# Sequence changes in a minibinder against an Inovirus Gp2 family protein

The starting design is a 70-residue minibinder that lays two helices against a largely helical surface of an Inovirus Gp2 family protein from Alcaligenaceae. All structures and binding effects described here are computed and await experimental confirmation.

Target sequence: MLDSTHEPINPESSDPSRDIRAVRADQARCRRNGRAAQAFVDEMFDRRSRCLVLFLTVNYQKKHREDITLPTIQRHRDLFFRQIERASSGVLSEIDACLWRLEEGEDTGGLHLHLLIFYSGRYRGDVRIARSIGDHWVERTTRGWGDYYNSNANRSHYESRWGDGLGQVNRHDEQKREALTQFMTEYMSKATQVPSTRTNPHDRLFGIRRFF

Starting binder sequence: SDEDELYDRFFAQFEKLMERYSQARKAAGPNAAQSPEVQELLRQLDALFDEFDREYDRRFGRDSDDARRR

On the binder's first helix, Phe11, Phe14 and Met18 gather around target Trp145, flanked by salt bridges. On the second, Phe49 and Phe52 rest against target His76 and Leu79, respectively, while Asp46, Asp50 and Asp53 pair with target Arg75.

## 1. F11Y and Y56R

Binder Phe11 lies against target Arg143 and Trp145, and binder Tyr56 against target Arg82 and Arg86. With F11Y and Y56R, the model finds binding far less likely and cannot place the binder reliably. Repulsion between arginines is plausible, but the added hydroxyl at position 11 could also contribute.

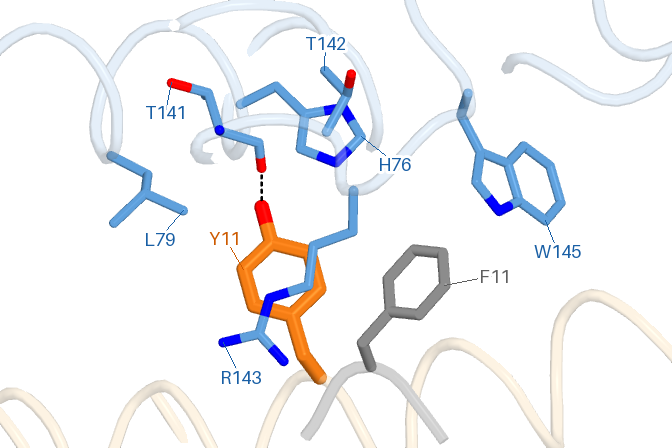
F11Y near target Arg143 and Trp145, with the old side chain gray, the new one orange and target residues blue. Here and below, any dashes link polar atoms that lie close in one sampled model; the text counts only contacts that most of the models share.

## 2. D46Q

D46Q neutralizes an aspartate that pairs with target Arg75. The variant is less likely to bind, by the model, and the starting design stays. The glutamine only grazes target Pro71 and Arg75, so the salt bridge seems to be lost for little return.

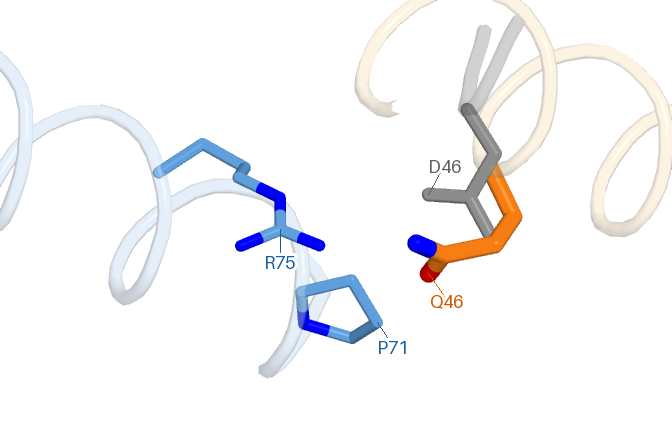
D46Q beside target Pro71 and Arg75.

## 3. D46L

D46L replaces the same partner of target Arg75 with a hydrophobic residue. The model rates this design more likely to bind, and it becomes the running best. The leucine settles against target Pro71. Nonpolar contact with the proline ring probably repays the lost salt bridge, as polar glutamine does not.

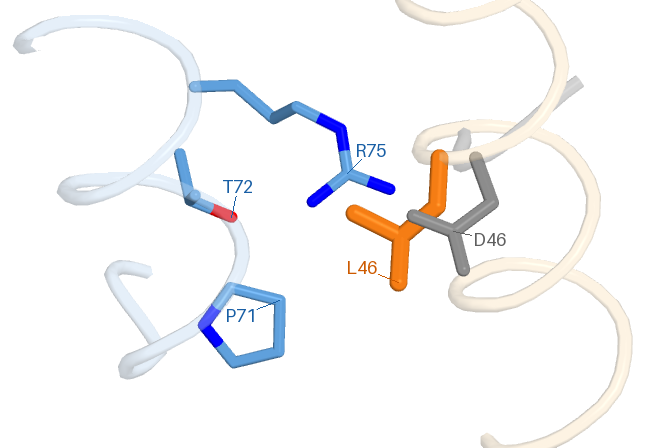
D46L with target Pro71, Thr72 and Arg75.

## 4. D53F, S64G and A67G

D53F removes a salt bridge to target Arg82. In the binder's tail, S64G replaces a serine that brushes target Arg86, and A67G an alanine without lasting contact. Binding is predicted to be more likely, and all three mutations are carried forward.

The pose shifts, with binder Phe53 lying against target Arg75, Asp78, Leu79 and Arg82. The ring may profit from covering the leucine and the aliphatic stems of its charged neighbours. Neither glycine holds a contact, though their effects are not separated here.

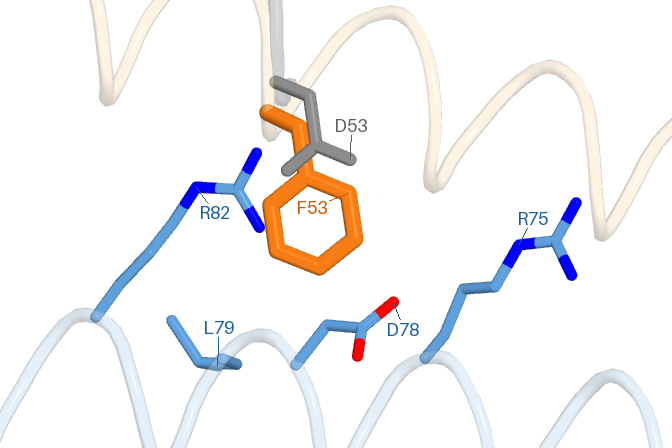
D53F among target Arg75, Asp78, Leu79 and Arg82.

## 5. L46V and R62F

L46V shortens the side chain touching target Pro71 and Arg75, while R62F replaces a loop arginine that skims target Glu85. By the model, the variant is about as likely to bind, and it is not kept. Both positions retain their contacts, suggesting that a smaller hydrophobic residue can serve at 46.

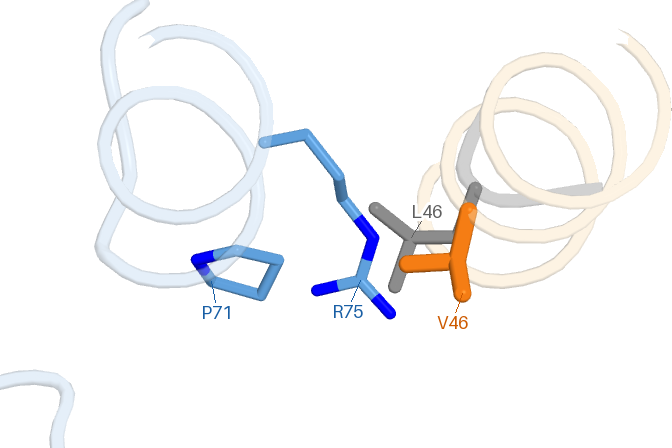
L46V beside target Pro71 and Arg75.

## 6. F11L, D57A and R62K

F11L removes the ring against target Arg143 and Trp145, D57A removes a salt bridge to target Arg82, and R62K alters a faint contact with target Glu85. The combination is predicted to be far less likely to bind and is discarded. No dependable pose emerges, so the lost charge pair is only one candidate cause.

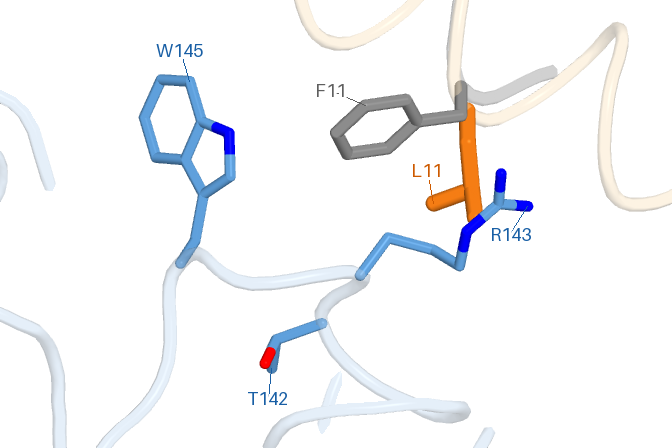
F11L, superimposed on the earlier design's pose, near target Thr142, Arg143 and Trp145.

## 7. F14H and F49Y

Binder Phe14 touches target Trp145, and binder Phe49 touches target Arg75 and His76. F14H and F49Y make both rings more polar. The model judges binding far less likely, leaving the running best in place.

The tyrosine hydrogen-bonds to target His76, which the new histidine scarcely reaches. The binder shifts and loses its salt bridges to target Arg140 and Arg143. This patch may prefer nonpolar rings.

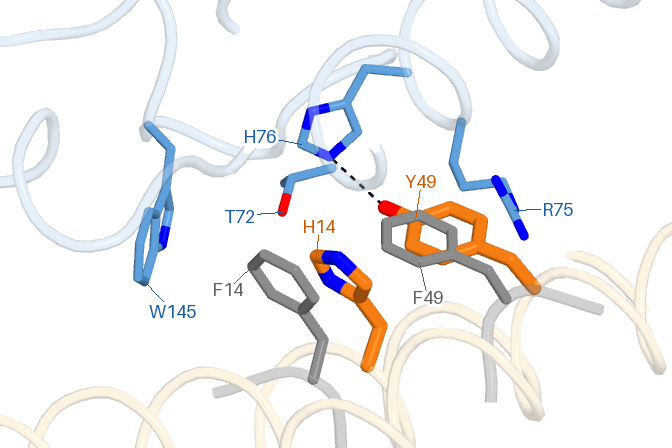
F49Y and F14H with target Arg75, His76 and Trp145.

## 8. F49H, D50E and F53Y

F49H, D50E and F53Y all alter neighbours of target Arg75: the aspartate pairs with it, and the rings pack on it and nearby residues. Modelled binding becomes far less likely, and none is retained. Without a reliable pose the cause is unclear, although polar groups may be costly where the rings were packed.

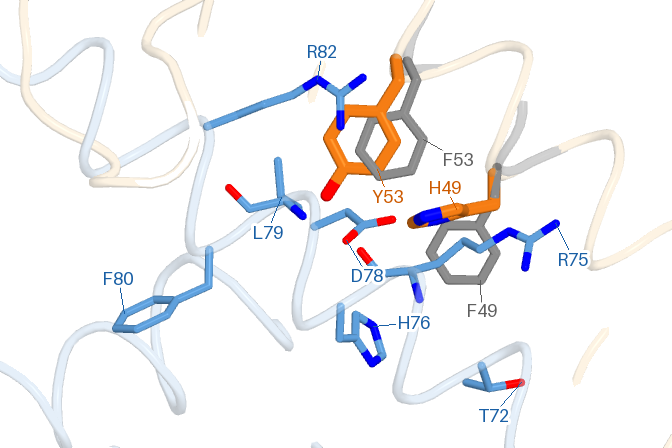
F53Y and F49H, superimposed on the earlier design's pose, near target Arg75, His76, Leu79 and Arg82.

## 9. L42H

L42H replaces a leucine in marginal contact with target Thr69. The result is less likely to bind, by the model, and is set aside. The histidine packs against that threonine and hydrogen-bonds to it, but salt bridges to target Glu66 and Arg140 disappear. These losses may outweigh the local gain.

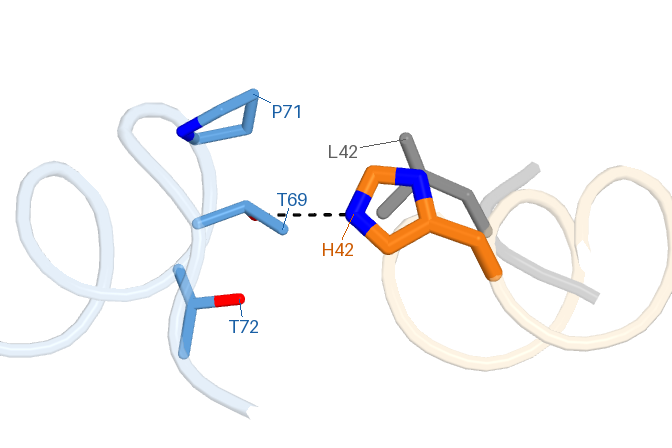
L42H near target Thr69, Pro71 and Thr72.

## 10. F53A

F53A removes the ring spanning target Arg75, Asp78, Leu79 and Arg82. The model considers binding less likely, so phenylalanine stays. Alanine makes only glancing contact with target Arg82, and this single mutation supports a contribution from the ring itself.

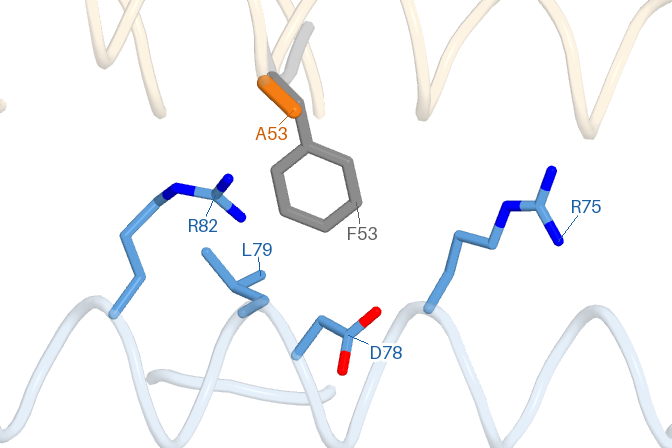
F53A among target Arg75, Asp78, Leu79 and Arg82.

## 11. S22L and F53Y

S22L removes a hydrogen bond to target Asp67, and F53Y adds a hydroxyl to the ring against target Asp78 and Leu79. Predicted to be far less likely to bind, the variant is dropped. Its placement is uncertain; either the missing bond or a poorly accommodated hydroxyl could be responsible.

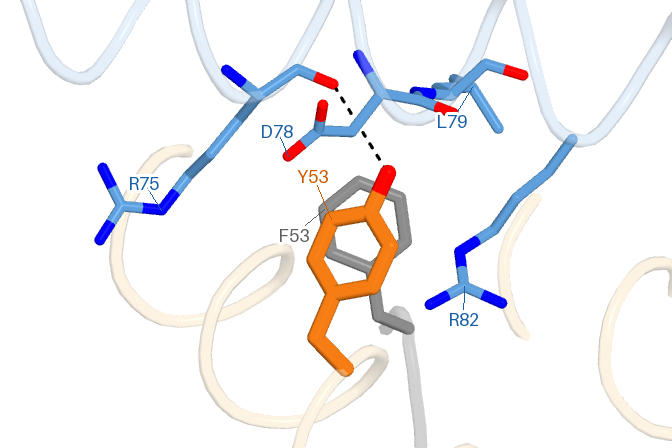
F53Y with target Arg75, Asp78, Leu79 and Arg82.

## 12. M18I, L46M and F49Y

M18I changes a contact with target Asp67 and Trp145, L46M one with target Pro71 and Arg75, and F49Y one with target Arg75 and His76. By the model, binding is far less likely, and the running best stands.

Isoleucine keeps only the tryptophan contact, methionine preserves the leucine's partners, and tyrosine again hydrogen-bonds to target His76. F49Y is suspect because it recurs from round 7, but neither round isolates it.

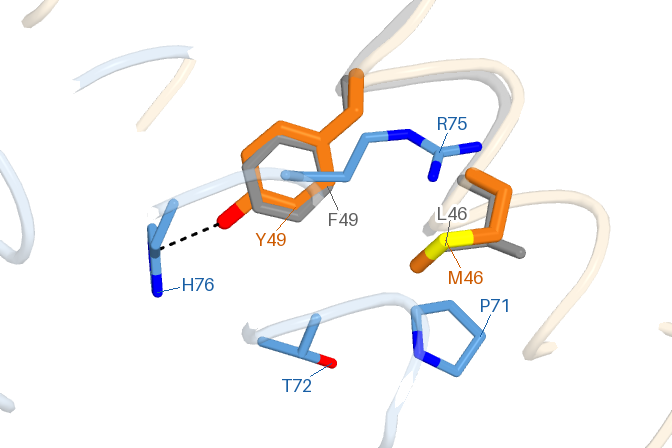
F49Y and L46M near target Pro71, Arg75 and His76.

## 13. M18E and F53Y

M18E puts an acid where methionine touches target Asp67 and Trp145, while F53Y modifies the ring over target Leu79. The model makes this pair far less likely to bind, and it is rejected. The binder adopts a different pose, with its tyrosine against target Val23, Val194 and Pro195. Repulsion from target Asp67 may disfavor the original site, as may the hydroxyl.

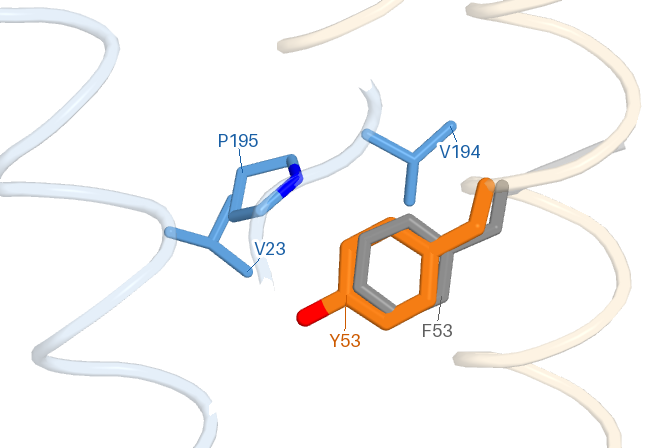
F53Y near target Val23, Val194 and Pro195, with the earlier binder superimposed on the variant's pose.

## 14. R62E

R62E reverses the charge of the loop residue that skims target Glu85. Predicted binding is about as likely as before, and arginine is retained. The new glutamate has no persistent contact, consistent with a peripheral position.

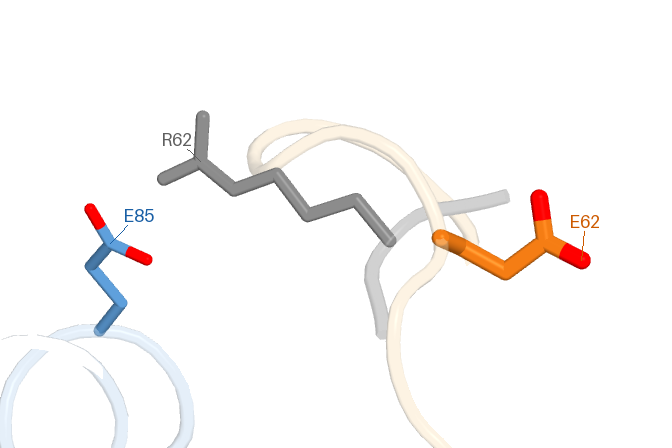
R62E near target Glu85.

## 15. L45K

L45K introduces charge at a leucine that hardly reaches target Thr72. The variant is far less likely to bind, by the model, and is not adopted. The lysine merely brushes target Asp67 and Thr72, while binder Phe11 and Phe14 lose contact with target Trp145. The leucine may help position the binder's helices.

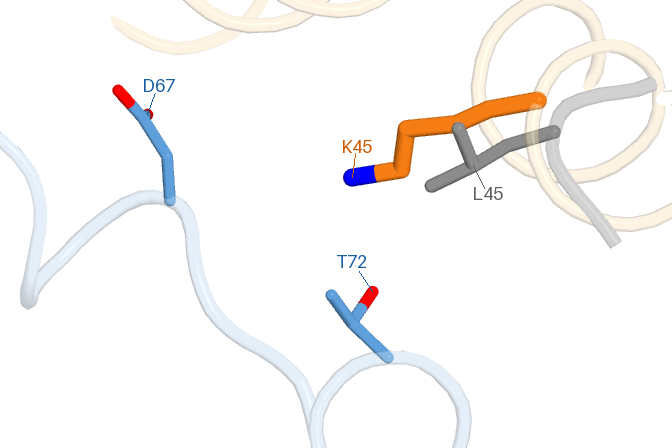
L45K near target Asp67 and Thr72.

## 16. F11G and Y56E

F11G deletes the side chain against target Arg143 and Trp145, and Y56E substitutes an acid for the ring against target Arg82 and Arg86. The model finds binding more likely, and both mutations enter the running best.

Binder Glu56 forms salt bridges with target Arg82 and Arg86, a charge match that plausibly helps and fits the opposite result with arginine in round 1. The glycine makes little contact, and the first helix trades partners: its Asp4 and Asp8 lose their salt bridges, its Tyr7 hydrogen-bonds to target Arg143 and the backbone of target Arg140, and its Phe10 meets target Leu79. Neither mutation can be credited alone.

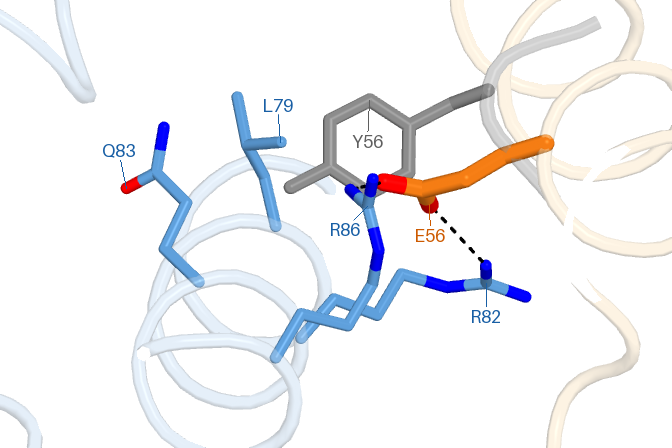
Y56E with target Leu79, Arg82, Gln83 and Arg86.

## 17. E3G, E15F and Y21K

E3G and E15F remove salt bridges to target Arg86 and Arg143, respectively, and Y21K replaces a ring that rests on target Asp67 and hydrogen-bonds to its backbone. Binding is computed to be less likely, so the set is dropped. Lysine keeps the hydrogen bond without the packing, glycine holds no contact, and phenylalanine only grazes target Trp145. The lost charge pairs probably contribute.

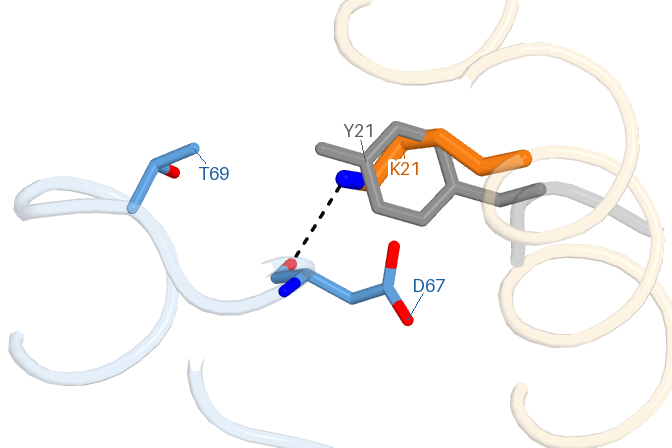
Y21K beside target Asp67 and Thr69.

## 18. E15A and M18R

E15A removes the acid paired with target Arg143, and M18R replaces the methionine on target Trp145. By the model, this variant is far less likely to bind. The new arginine still meets the tryptophan, but the alanine has no steady partner, and the shifted binder loses contacts with target Arg86 and Arg140. A more positive helix may suit this basic surface poorly.

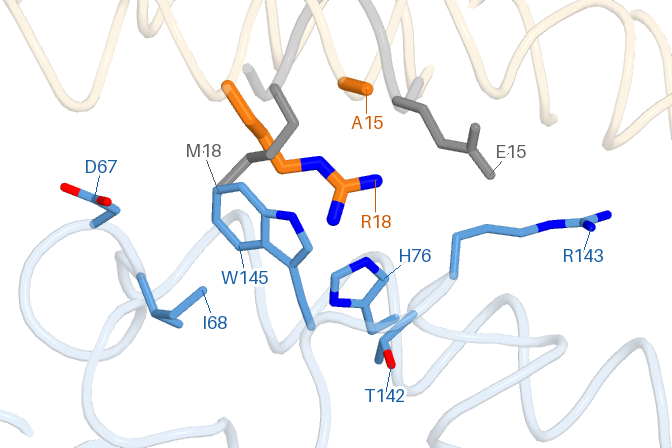
M18R and E15A near target Asp67, Arg143 and Trp145.

## The resulting design and what the target favors

The best design comes from round 16 and carries F11G, D46L, D53F, Y56E, S64G and A67G. The model places it confidently and finds it far more likely to bind than the starting design.

Final binder sequence: SDEDELYDRFGAQFEKLMERYSQARKAAGPNAAQSPEVQELLRQLLALFDEFFREEDRRFGRDGDDGRRR

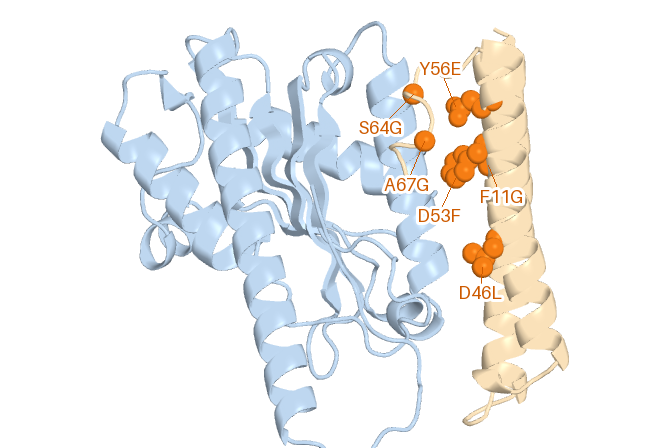
The final complex, with the target pale blue, the binder pale orange and side chains that differ from the start as orange spheres.

The predictions favor a nonpolar centre: an aliphatic residue at binder position 46 against target Pro71, and phenylalanines at 49, 52 and 53 along the target helix from Arg75 to Arg82. Binder Phe14 and Met18 cover target Trp145, while the ring at position 11 is dispensable, at least alongside Y56E.

Around this centre, they favor acids facing the target's arginines, supplied by binder Glu3, Glu15, Asp50, Glu56 and Asp57. Binder Tyr21, Ser22 and Arg25 add polar contacts around target Asp67, whereas loop position 62 tolerates varied chemistry.

The predictions argue against lysine at binder position 45, histidine at 42, glutamine at 46 and alanine at 53. Less certainly, because these mutations come in combinations, they disfavor polar rings at 14, 49 and 53, charge at 18 and arginine at 56. An added hydrogen bond is no assurance of better predicted binding, particularly when packing or salt bridges are lost elsewhere.